# Fitting a nanobody to a pentapeptide repeat-containing protein

How does a binder cover a greasy patch while satisfying the polar groups around it? This site on a pentapeptide repeat-containing protein from unclassified Spirochaetota posed that problem: its strands exposed hydrophobic side chains, while neighbouring loops carried charges and hydrogen-bonding groups. All structures and binding effects here were predicted and may be mistaken.

Target sequence: MFLQTGCTSAGCGRPCAFLLETCLQHAADPGGYAALVREHLAGSSRLADLNLEGLEAEGLDFRGRRIRCLLLSRARLAGARFDDARIRLLFLDFASLTDCSFDGCKAHCLVLGGATMERCSFRGTDLLRCNFVGVRGRDCVFDGSDLYASRFTSAVLERASFHDCNLKRVRFEGASLSEVDFQASNAEEAFFE

Starting nanobody: QVQLVESGGGLVQPGGSLRLSCAASGFISDDMVLAWFRQAPGKEREGVSWLFLIVGYATYVDSVKDRFTISRHNANNTVYLQMNMLKPEDTAIYYCAAAGGFFGYLLPEEYDYWGQGTQVTVSS

Backbone model:
């Protein structure tokens, strides 16, 4: 459960950002916040309930971490690594992701609804029942992944690879797919219409 | 198995407030998303606010952020939408909706249960 301490700025009722007494928008030093987060990650193998909404950062390292609940809604992340992470619940809705990697991660619930992704990798993942609704992706790779029952409804995907994936019950209804490769995948078990 | 009934709509002046209620009956599991959608005349139904029950996370479409608050009463099974600083552009039929799991985020097609809607009219 997220910590629900409210922002101390007058008239603001938003939840506090992790390690702050305000939301990130009202932080005294928003430019220094990414460094605080990076320091915490270096010292922790388990991440519990962290509110990082709106975080802008480059090169964050979540590799191998056990993540219970992490809110990264509307974050702008470049080069973030989630490789081999074990994820209970991760919100990346409306995030902007560039050159990020989730290779080998396992997630019970990854929420990417409305996010934009450029050159992001999800190779060899276990992403059952995950939410990619309305994502806008370019040059993304999902090769070797188990995507059972995940949803890409209304997604816009350009130059995406789903080589050797389990696509059973995956939903692509309303999706715009351009130069998308499904080689060696069970695409006939997915829903496109 | 889940029934949703909205109330609290009406006619209001610009800048005014309304609180919509959604009474839910039947089984509501912790992995559900409860949401408000709206449909303006001649427009498609759009999401307004979402509440993820298992974590207590609430989020909003940008046009209503900081003006609308989604909440759930501790006595259970009633979801509220507090609407402040109303604008004529908020005029619509407002629908309460519920979906199992996190699939119901963003799009109305992902929701399994719907109320009949309640009209909100903000005079121009």
């Amino acid at each position: 459960m997220f910590l629900q301490t409210g922002c101390t700025s007058a008239g603001c009722g938003r939840p506090c950002a992790f390690l702050l007494e305000t939301c990130l928008q009202h932080a005294a030093d928003p430019g220094g916040y990414a460094a605080l987060v990076r320091e915490h990650l270096a010292g922790s193998s388990r991440l519990a309930d962290l509110n990082l909404e709106g975080l802008e950062a480059e090169g964050l390292d979540f590799r191998g971490r056990r993540i219970r609940c992490l809110l990264l809604s509307r974050a702008r992340l470049a080069g973030a690594r989630f490789d081999d992470a074990r994820i209970r619940l991760l919100f990346l809705d409306f995030a902007s992701l560039t050159d990020c990697s989730f290779d080998g991660c396992k997630a019970h619930c990854l929420v990417l609804g409305g996010a934009t992704m450029e050159r992001c990798s999800f190779r060899g993942t276990d992403l059952l029942r995950c939410n990619f609704v309305g994502v806008r992706g370019r040059d993304c790779v999902f090769d070797g992944s188990d995507l059972y029952a995940s949803r890409f409804t209304s997604a816009v995907l350009e130059r995406a690879s789903f080589h050797d994936c389990n696509l059973k019950r995956v939903r692509f209804e309303g999706a715009s797919l351009s130069e998308v490769d499904f080689q060696a995948s069970n695409a006939e078990e997915a829903f496109f219409e | 198995q889940v029934q949703l009934v909205e109330s609290g709509g009406g006619l209001v002046q610009p800048g005014g407030s309304l609180r919509l209620s959604c009474a839910a009956s039947g089984f509501i599991s912790d992995d559900m998303v409860l949401a408000w959608f709206r449909q303006a005349p001649g427009k498609e139904r759009e999401g307004v606010s979402w509440l993820f029950l298992i974590v207590g996370y609430a989020t909003y479409v940008d046009s209503v952020k900081d003006r609308f608050t989604i909440s759930r009463h501790n006595a259970n099974n009633t979801v509220y939408l507090q609407m402040n600083m109303l604008k004529p552009e908020d005029t619509a039929i407002y629908y309460c909706a519920a979906a199992g799991g996190f699939f119901g985020y963003l799009l109305p097609e992902e929701y399994d249960y719907w109320g009949q809607g309640t009209q909100v009219t903000v005079s121009s």

Numbering is sequential along each chain, not by an antibody scheme. The nanobody's CDR2 loop lay around target Phe91, and CDR3 reached across to target Asn131 and Arg151. All mutations were in the nanobody, and each variant was built on the working design, the best so far.

## p.Phe103Gln

In CDR3, Phe103 rested against target Arg129 and Arg151. With glutamine there, the variant was a better predicted binder and became the working design. Gln103 kept both contacts and added a backbone hydrogen bond to target Asn131. A flexible amide probably suited these polar surroundings better than a ring.

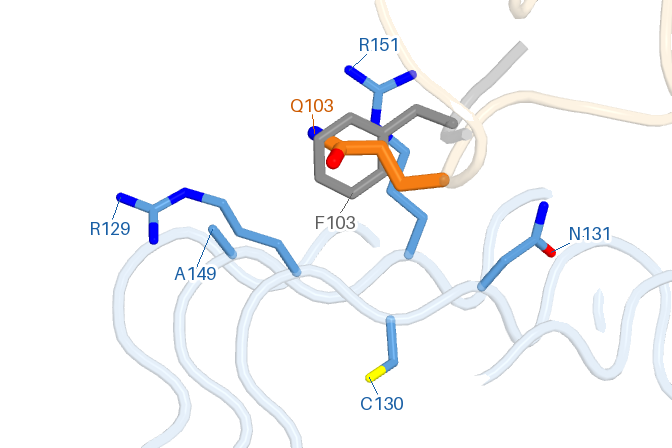
p.Phe103Gln beside target Arg129, Asn131 and Arg151, with the old side chain gray, the new orange and target residues blue. Each close-up shows one of several predicted models, with close polar atoms joined by dashes; the text goes by what most predictions agree on, which may be fewer bonds.

## p.Val55Phe and p.Leu107Ile

Val55 in CDR2 touched target Phe2, Leu89 and Phe91, while Leu107 in CDR3 touched target Val133. Enlarging the first and moving the branch of the second made binding far less likely, by the model. No reliable complex emerged. Crowding by the ring was plausible, but either mutation could have been responsible.

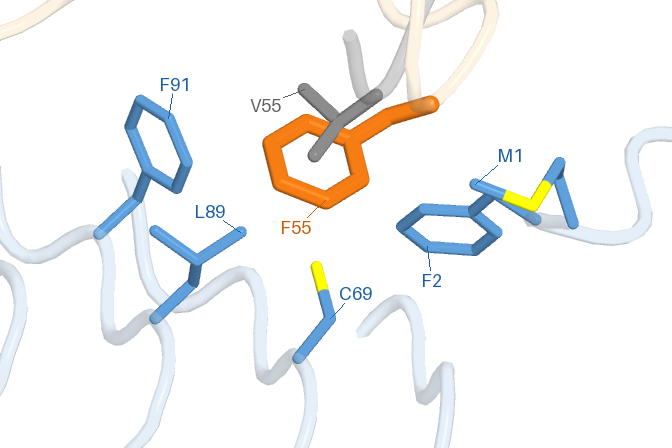
p.Val55Phe with target Phe2, Leu89 and Phe91.

## p.Phe52Tyr and p.Gln103Val

Phe52 in CDR2 lay against target Phe91, and Gln103 contacted target Arg129, Asn131 and Arg151. This variant was expected to be a much weaker binder. Its placement was uncertain, so an unsatisfied tyrosine hydroxyl or the loss of the glutamine amide could only be guesses at the cause.

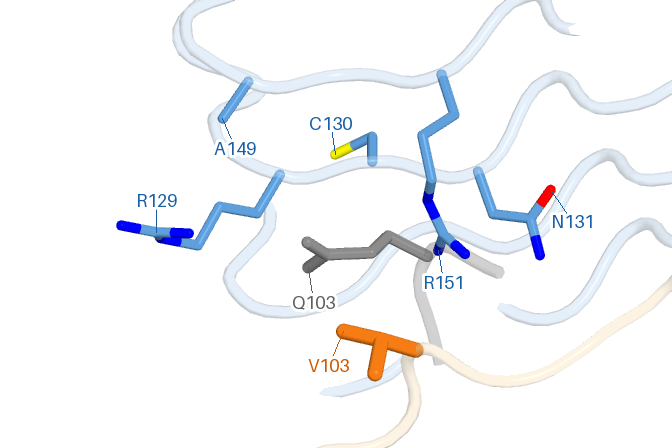
p.Gln103Val near target Arg129, Asn131 and Arg151.

## p.Thr59Ser and p.Phe102Leu

Thr59 in CDR2 only grazed target Arg74 and Asp93. Phe102 in CDR3 covered target Leu89, Phe91 and Cys109 and made a backbone hydrogen bond to Asn131. The variant was predicted to bind more tightly, and both mutations were carried forward.

Ser59 hydrogen-bonded to target Asp93, and Leu102 exchanged target Leu89 for Val111 while keeping its other contacts. Binder Tyr57 also gained a hydrogen bond to target Glu53. Leucine may have fitted the strands more closely, though its share of the gain could not be separated from serine's.

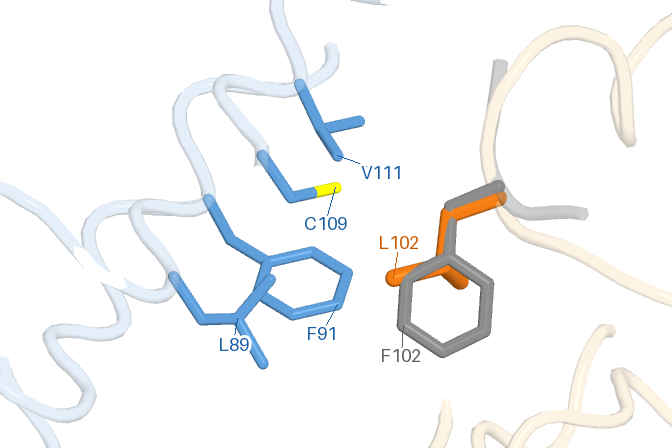
p.Phe102Leu among target Leu89, Phe91, Cys109 and Val111.

## p.Val55Ile and p.Gly56Ile

Val55 now touched target Phe2, Cys69 and Phe91, while its neighbour Gly56 had no lasting partner. Two isoleucines gave a poorer predicted binder. Ile56 reached target Met1, but Ile55 lacked the Cys69 contact. Farther away, binder Gln103 lost target Arg129, and binder Glu110 gained a hydrogen bond to target Thr153. The added bulk, or the loss of glycine's flexibility, may have unsettled CDR2.

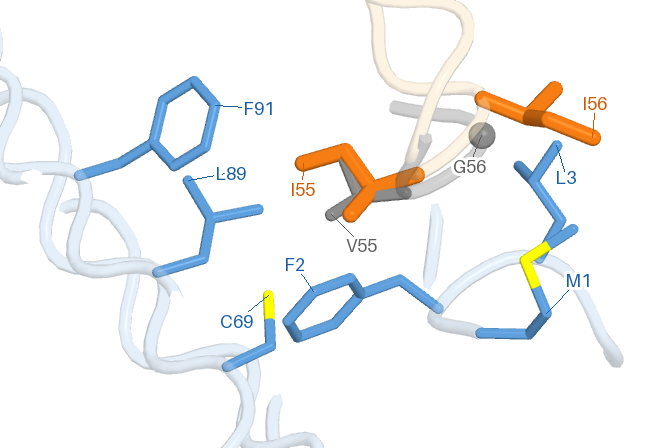
p.Val55Ile and p.Gly56Ile with target Met1, Phe2, Cys69 and Phe91.

## p.Tyr57Arg and p.Gly100Arg

Tyr57 in CDR2 lay against target Glu53 and Leu71, hydrogen-bonding to the former. Gly100 in CDR3 made no consistent contact. With arginine at both positions, the nanobody was expected to be a stronger binder, and it became the working design.

Arg57 rested on target Pro15 and Leu71, whereas Arg100 found no stable partner. Neither formed a salt bridge with the target, and the contacts did not explain the gain.

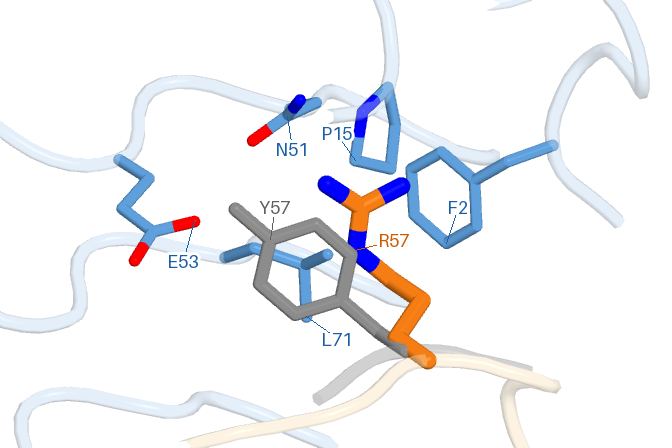
p.Tyr57Arg beside target Pro15, Glu53 and Leu71.

## p.Phe52Ile and p.Leu102Tyr

Phe52 and Leu102 both touched target Phe91, with Leu102 also covering target Cys109 and Val111. Changing both produced a variant predicted to bind far more weakly. Ile52 still reached target Phe91, but Tyr102 kept only Cys109 and the backbone bond to Asn131. Poorer coverage of the hydrophobic strands may have outweighed a new salt bridge from binder Arg57 to target Asp93.

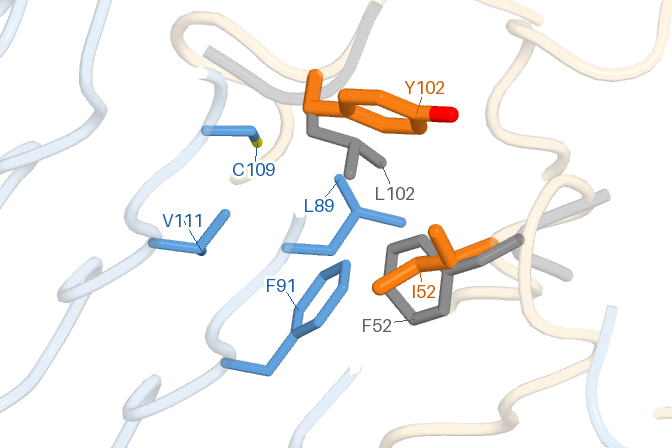
p.Leu102Tyr and p.Phe52Ile with target Phe91, Cys109 and Val111.

## p.Phe52Met and p.Gly104Leu

This pair replaced the ring against target Phe91 and the CDR3 glycine that brushed target Asn131 and Val133. The result was a much poorer predicted binder, with no dependable binding geometry. Leucine may have needed more room than the loop allowed, or methionine may have been an inadequate substitute for the ring.

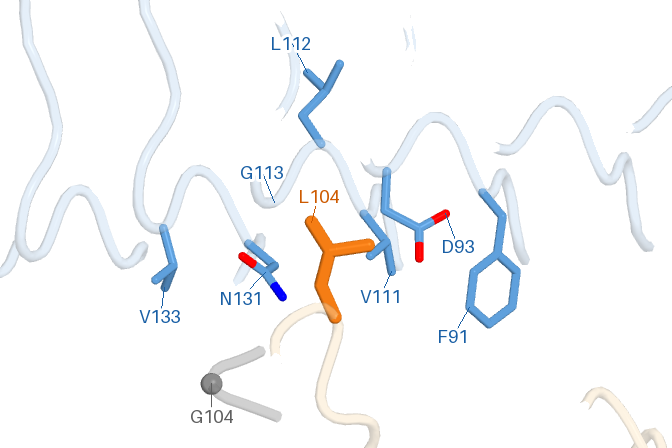
p.Gly104Leu laid onto the earlier design's pose, near target Val111, Asn131 and Val133.

## p.Gly104Asp and p.Tyr105Asp

Next to the lightly touching Gly104, Tyr105 hydrogen-bonded to target Asp93 and leaned on Val111. By the model, the double aspartate variant was far less likely to bind.

The nanobody shifted. Asp104 gained a hydrogen bond to target Asn131 and a salt bridge to Arg151, but Asp105 hardly touched the target, and binder Arg57 and Tyr60 lost their earlier contacts. Attractive local pairings apparently came at the expense of the wider fit.

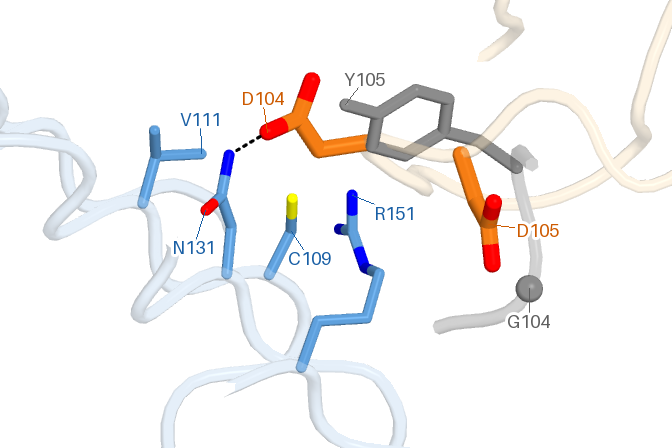
p.Gly104Asp and p.Tyr105Asp near target Val111, Asn131 and Arg151, with the old binder laid onto the new pose.

## p.Gln103Phe

In the working design, Gln103 touched target Arg129 and Arg151, with a hydrogen bond to Arg151 and a backbone bond to Asn131. Restoring phenylalanine was predicted to weaken binding greatly. The ring touched all three target residues but made neither hydrogen bond, and binder Leu102 and Tyr105 lost some strand contacts. This single mutation suggested that glutamine's polar links helped seat the whole loop.

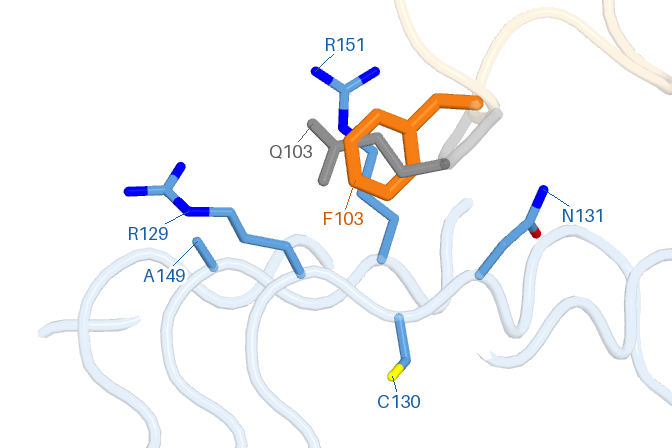
p.Gln103Phe with target Arg129, Asn131 and Arg151.

## p.Gly104Phe and p.Tyr105His

Gly104 skimmed target Asn131 and Val133, while Tyr105 engaged target Asp93 and Val111. A much weaker binder was expected with phenylalanine and histidine in their places. Phe104 took over target Val111 and made a backbone bond to Asn131, while His105 hydrogen-bonded to target Arg151 instead of Asp93. Binder Leu102 lost target Phe91 and Val111, perhaps displaced by the new ring.

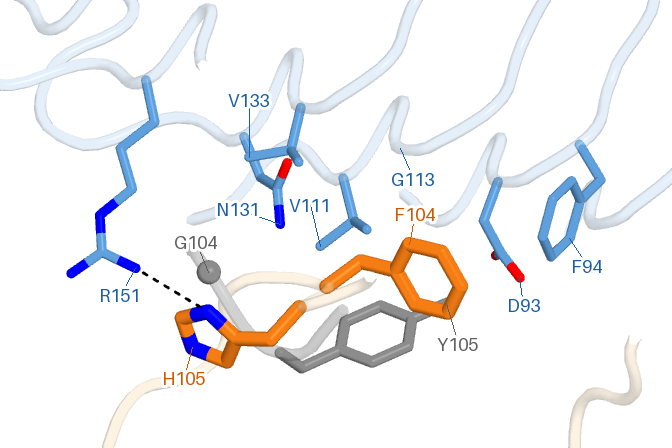
p.Tyr105His and p.Gly104Phe among target Asp93, Val111, Asn131 and Arg151.

## p.Arg57Ile and p.Leu106Gly

Arg57 lay along target Pro15 and Leu71, and Leu106 in CDR3 nestled against target Phe94, Gly113 and Val133. The model rated this variant far less likely to bind and could not place it reliably. Removing leucine plausibly cost hydrophobic contact and loosened the loop, although the isoleucine might also have contributed.

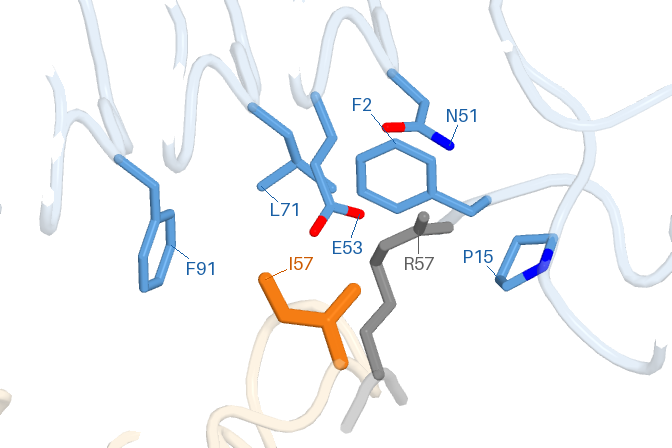
p.Arg57Ile beside target Pro15, Glu53 and Leu71.

## p.Arg57Tyr and p.Gln103Phe

Two starting residues returned, replacing Arg57 at target Pro15 and Leu71, and Gln103 at target Arg129, Asn131 and Arg151. The variant was a far poorer predicted binder. Tyr57 recovered its hydrogen bond to target Glu53, but Phe103 again lacked glutamine's bonds. Because p.Gln103Phe alone had caused a large drop, this said little about tyrosine.

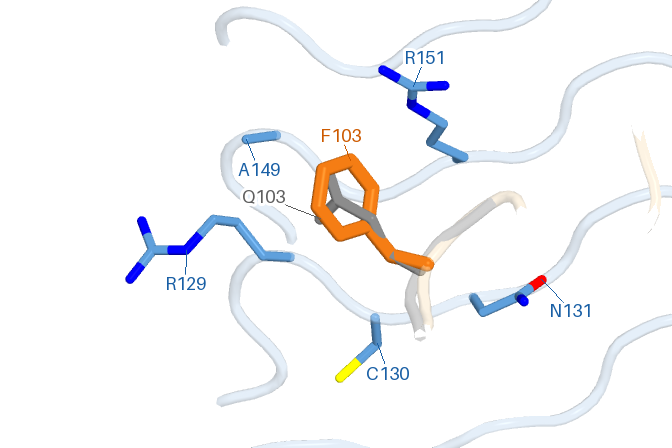
p.Gln103Phe in this variant, beside target Arg129, Asn131 and Arg151.

## p.Phe52Lys and p.Arg57Gly

Phe52 and Arg57 together covered target Phe91, Pro15 and Leu71. With lysine and glycine, the nanobody was predicted to bind much more weakly, and no trustworthy arrangement was found. Placing a charge by a hydrophobic ring while deleting a nearby side chain probably deprived CDR2 of support.

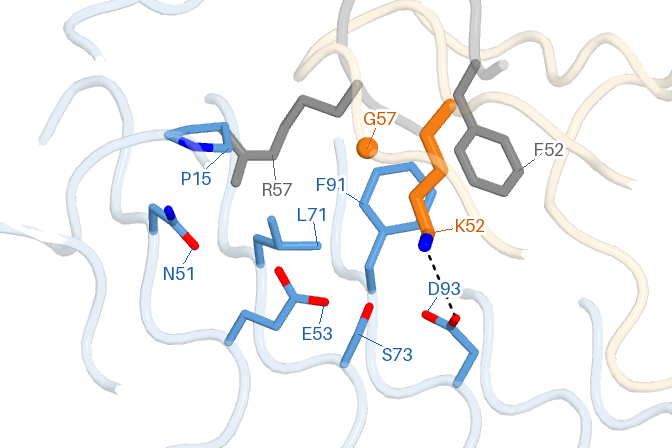
p.Phe52Lys and p.Arg57Gly with target Pro15, Leu71 and Phe91.

## p.Tyr105Phe

This mutation removed only the hydroxyl of Tyr105, which hydrogen-bonded to target Asp93 while its ring touched Val111. The variant was expected to be a far weaker binder. Phe105 kept the ring contact but lost the bond, and binder Gln103 lost its bond to target Arg151. Binder Ser59 renewed a lapsed hydrogen bond to target Asp93, apparently without compensating. The tyrosine hydroxyl probably helped anchor CDR3.

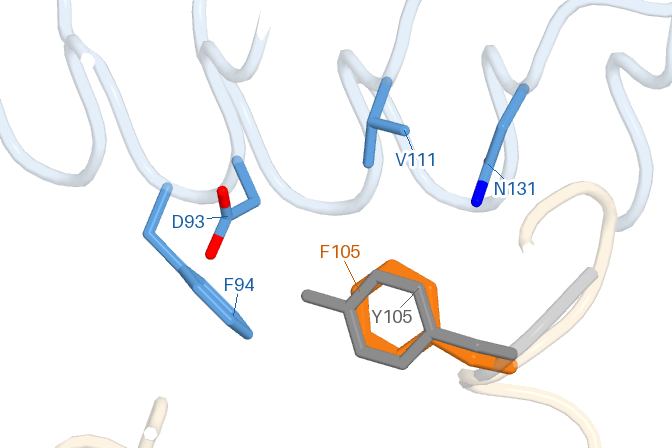
p.Tyr105Phe near target Asp93, Phe94 and Val111.

## The resulting design and what the target favored

The best design carried p.Tyr57Arg, p.Thr59Ser, p.Gly100Arg, p.Phe102Leu and p.Phe103Gln. It was a far better predicted binder than the start, with a confidently modelled interface.

Final sequence: QVQLVESGGGLVQPGGSLRLSCAASGFISDDMVLAWFRQAPGKEREGVSWLFLIVGRASYVDSVKDRFTISRHNANNTVYLQMNMLKPEDTAIYYCAAARGLQGYLLPEEYDYWGQGTQVTVSS

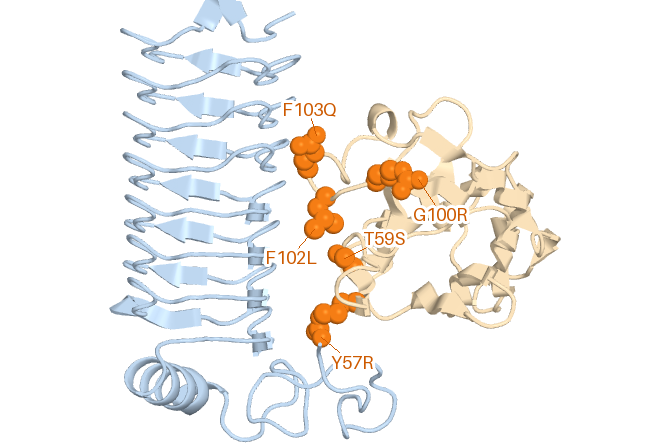
The whole final complex, with the target pale blue, the binder pale orange and side chains that differ from the start as orange spheres.

The predictions favored a hydrophobic core flanked by well-placed hydrogen bonds. Single mutations gave the clearest evidence: binder position 103 preferred glutamine beside target Asn131 and Arg151, and position 105 preferred tyrosine, with its hydroxyl at target Asp93.

In the favored core, binder Phe52, Val55 and Leu102 surrounded target Phe91, while binder Leu106 and Leu107 covered target Val133. At the edges, binder Arg57 lay on target Pro15 and Leu71, and the untested binder residues Asp62, Asp66 and Glu110 paired with target Arg74, Arg14 and Arg151, respectively.

Paired mutations argued more tentatively for keeping phenylalanine at binder position 52, a compact hydrophobic side chain at 55, leucines at 102 and 106, and glycine at 104. The predictions discouraged adding bulk or charge to this core, stripping away its side chains, or replacing the polar groups at 103 and 105 with plain phenyl rings.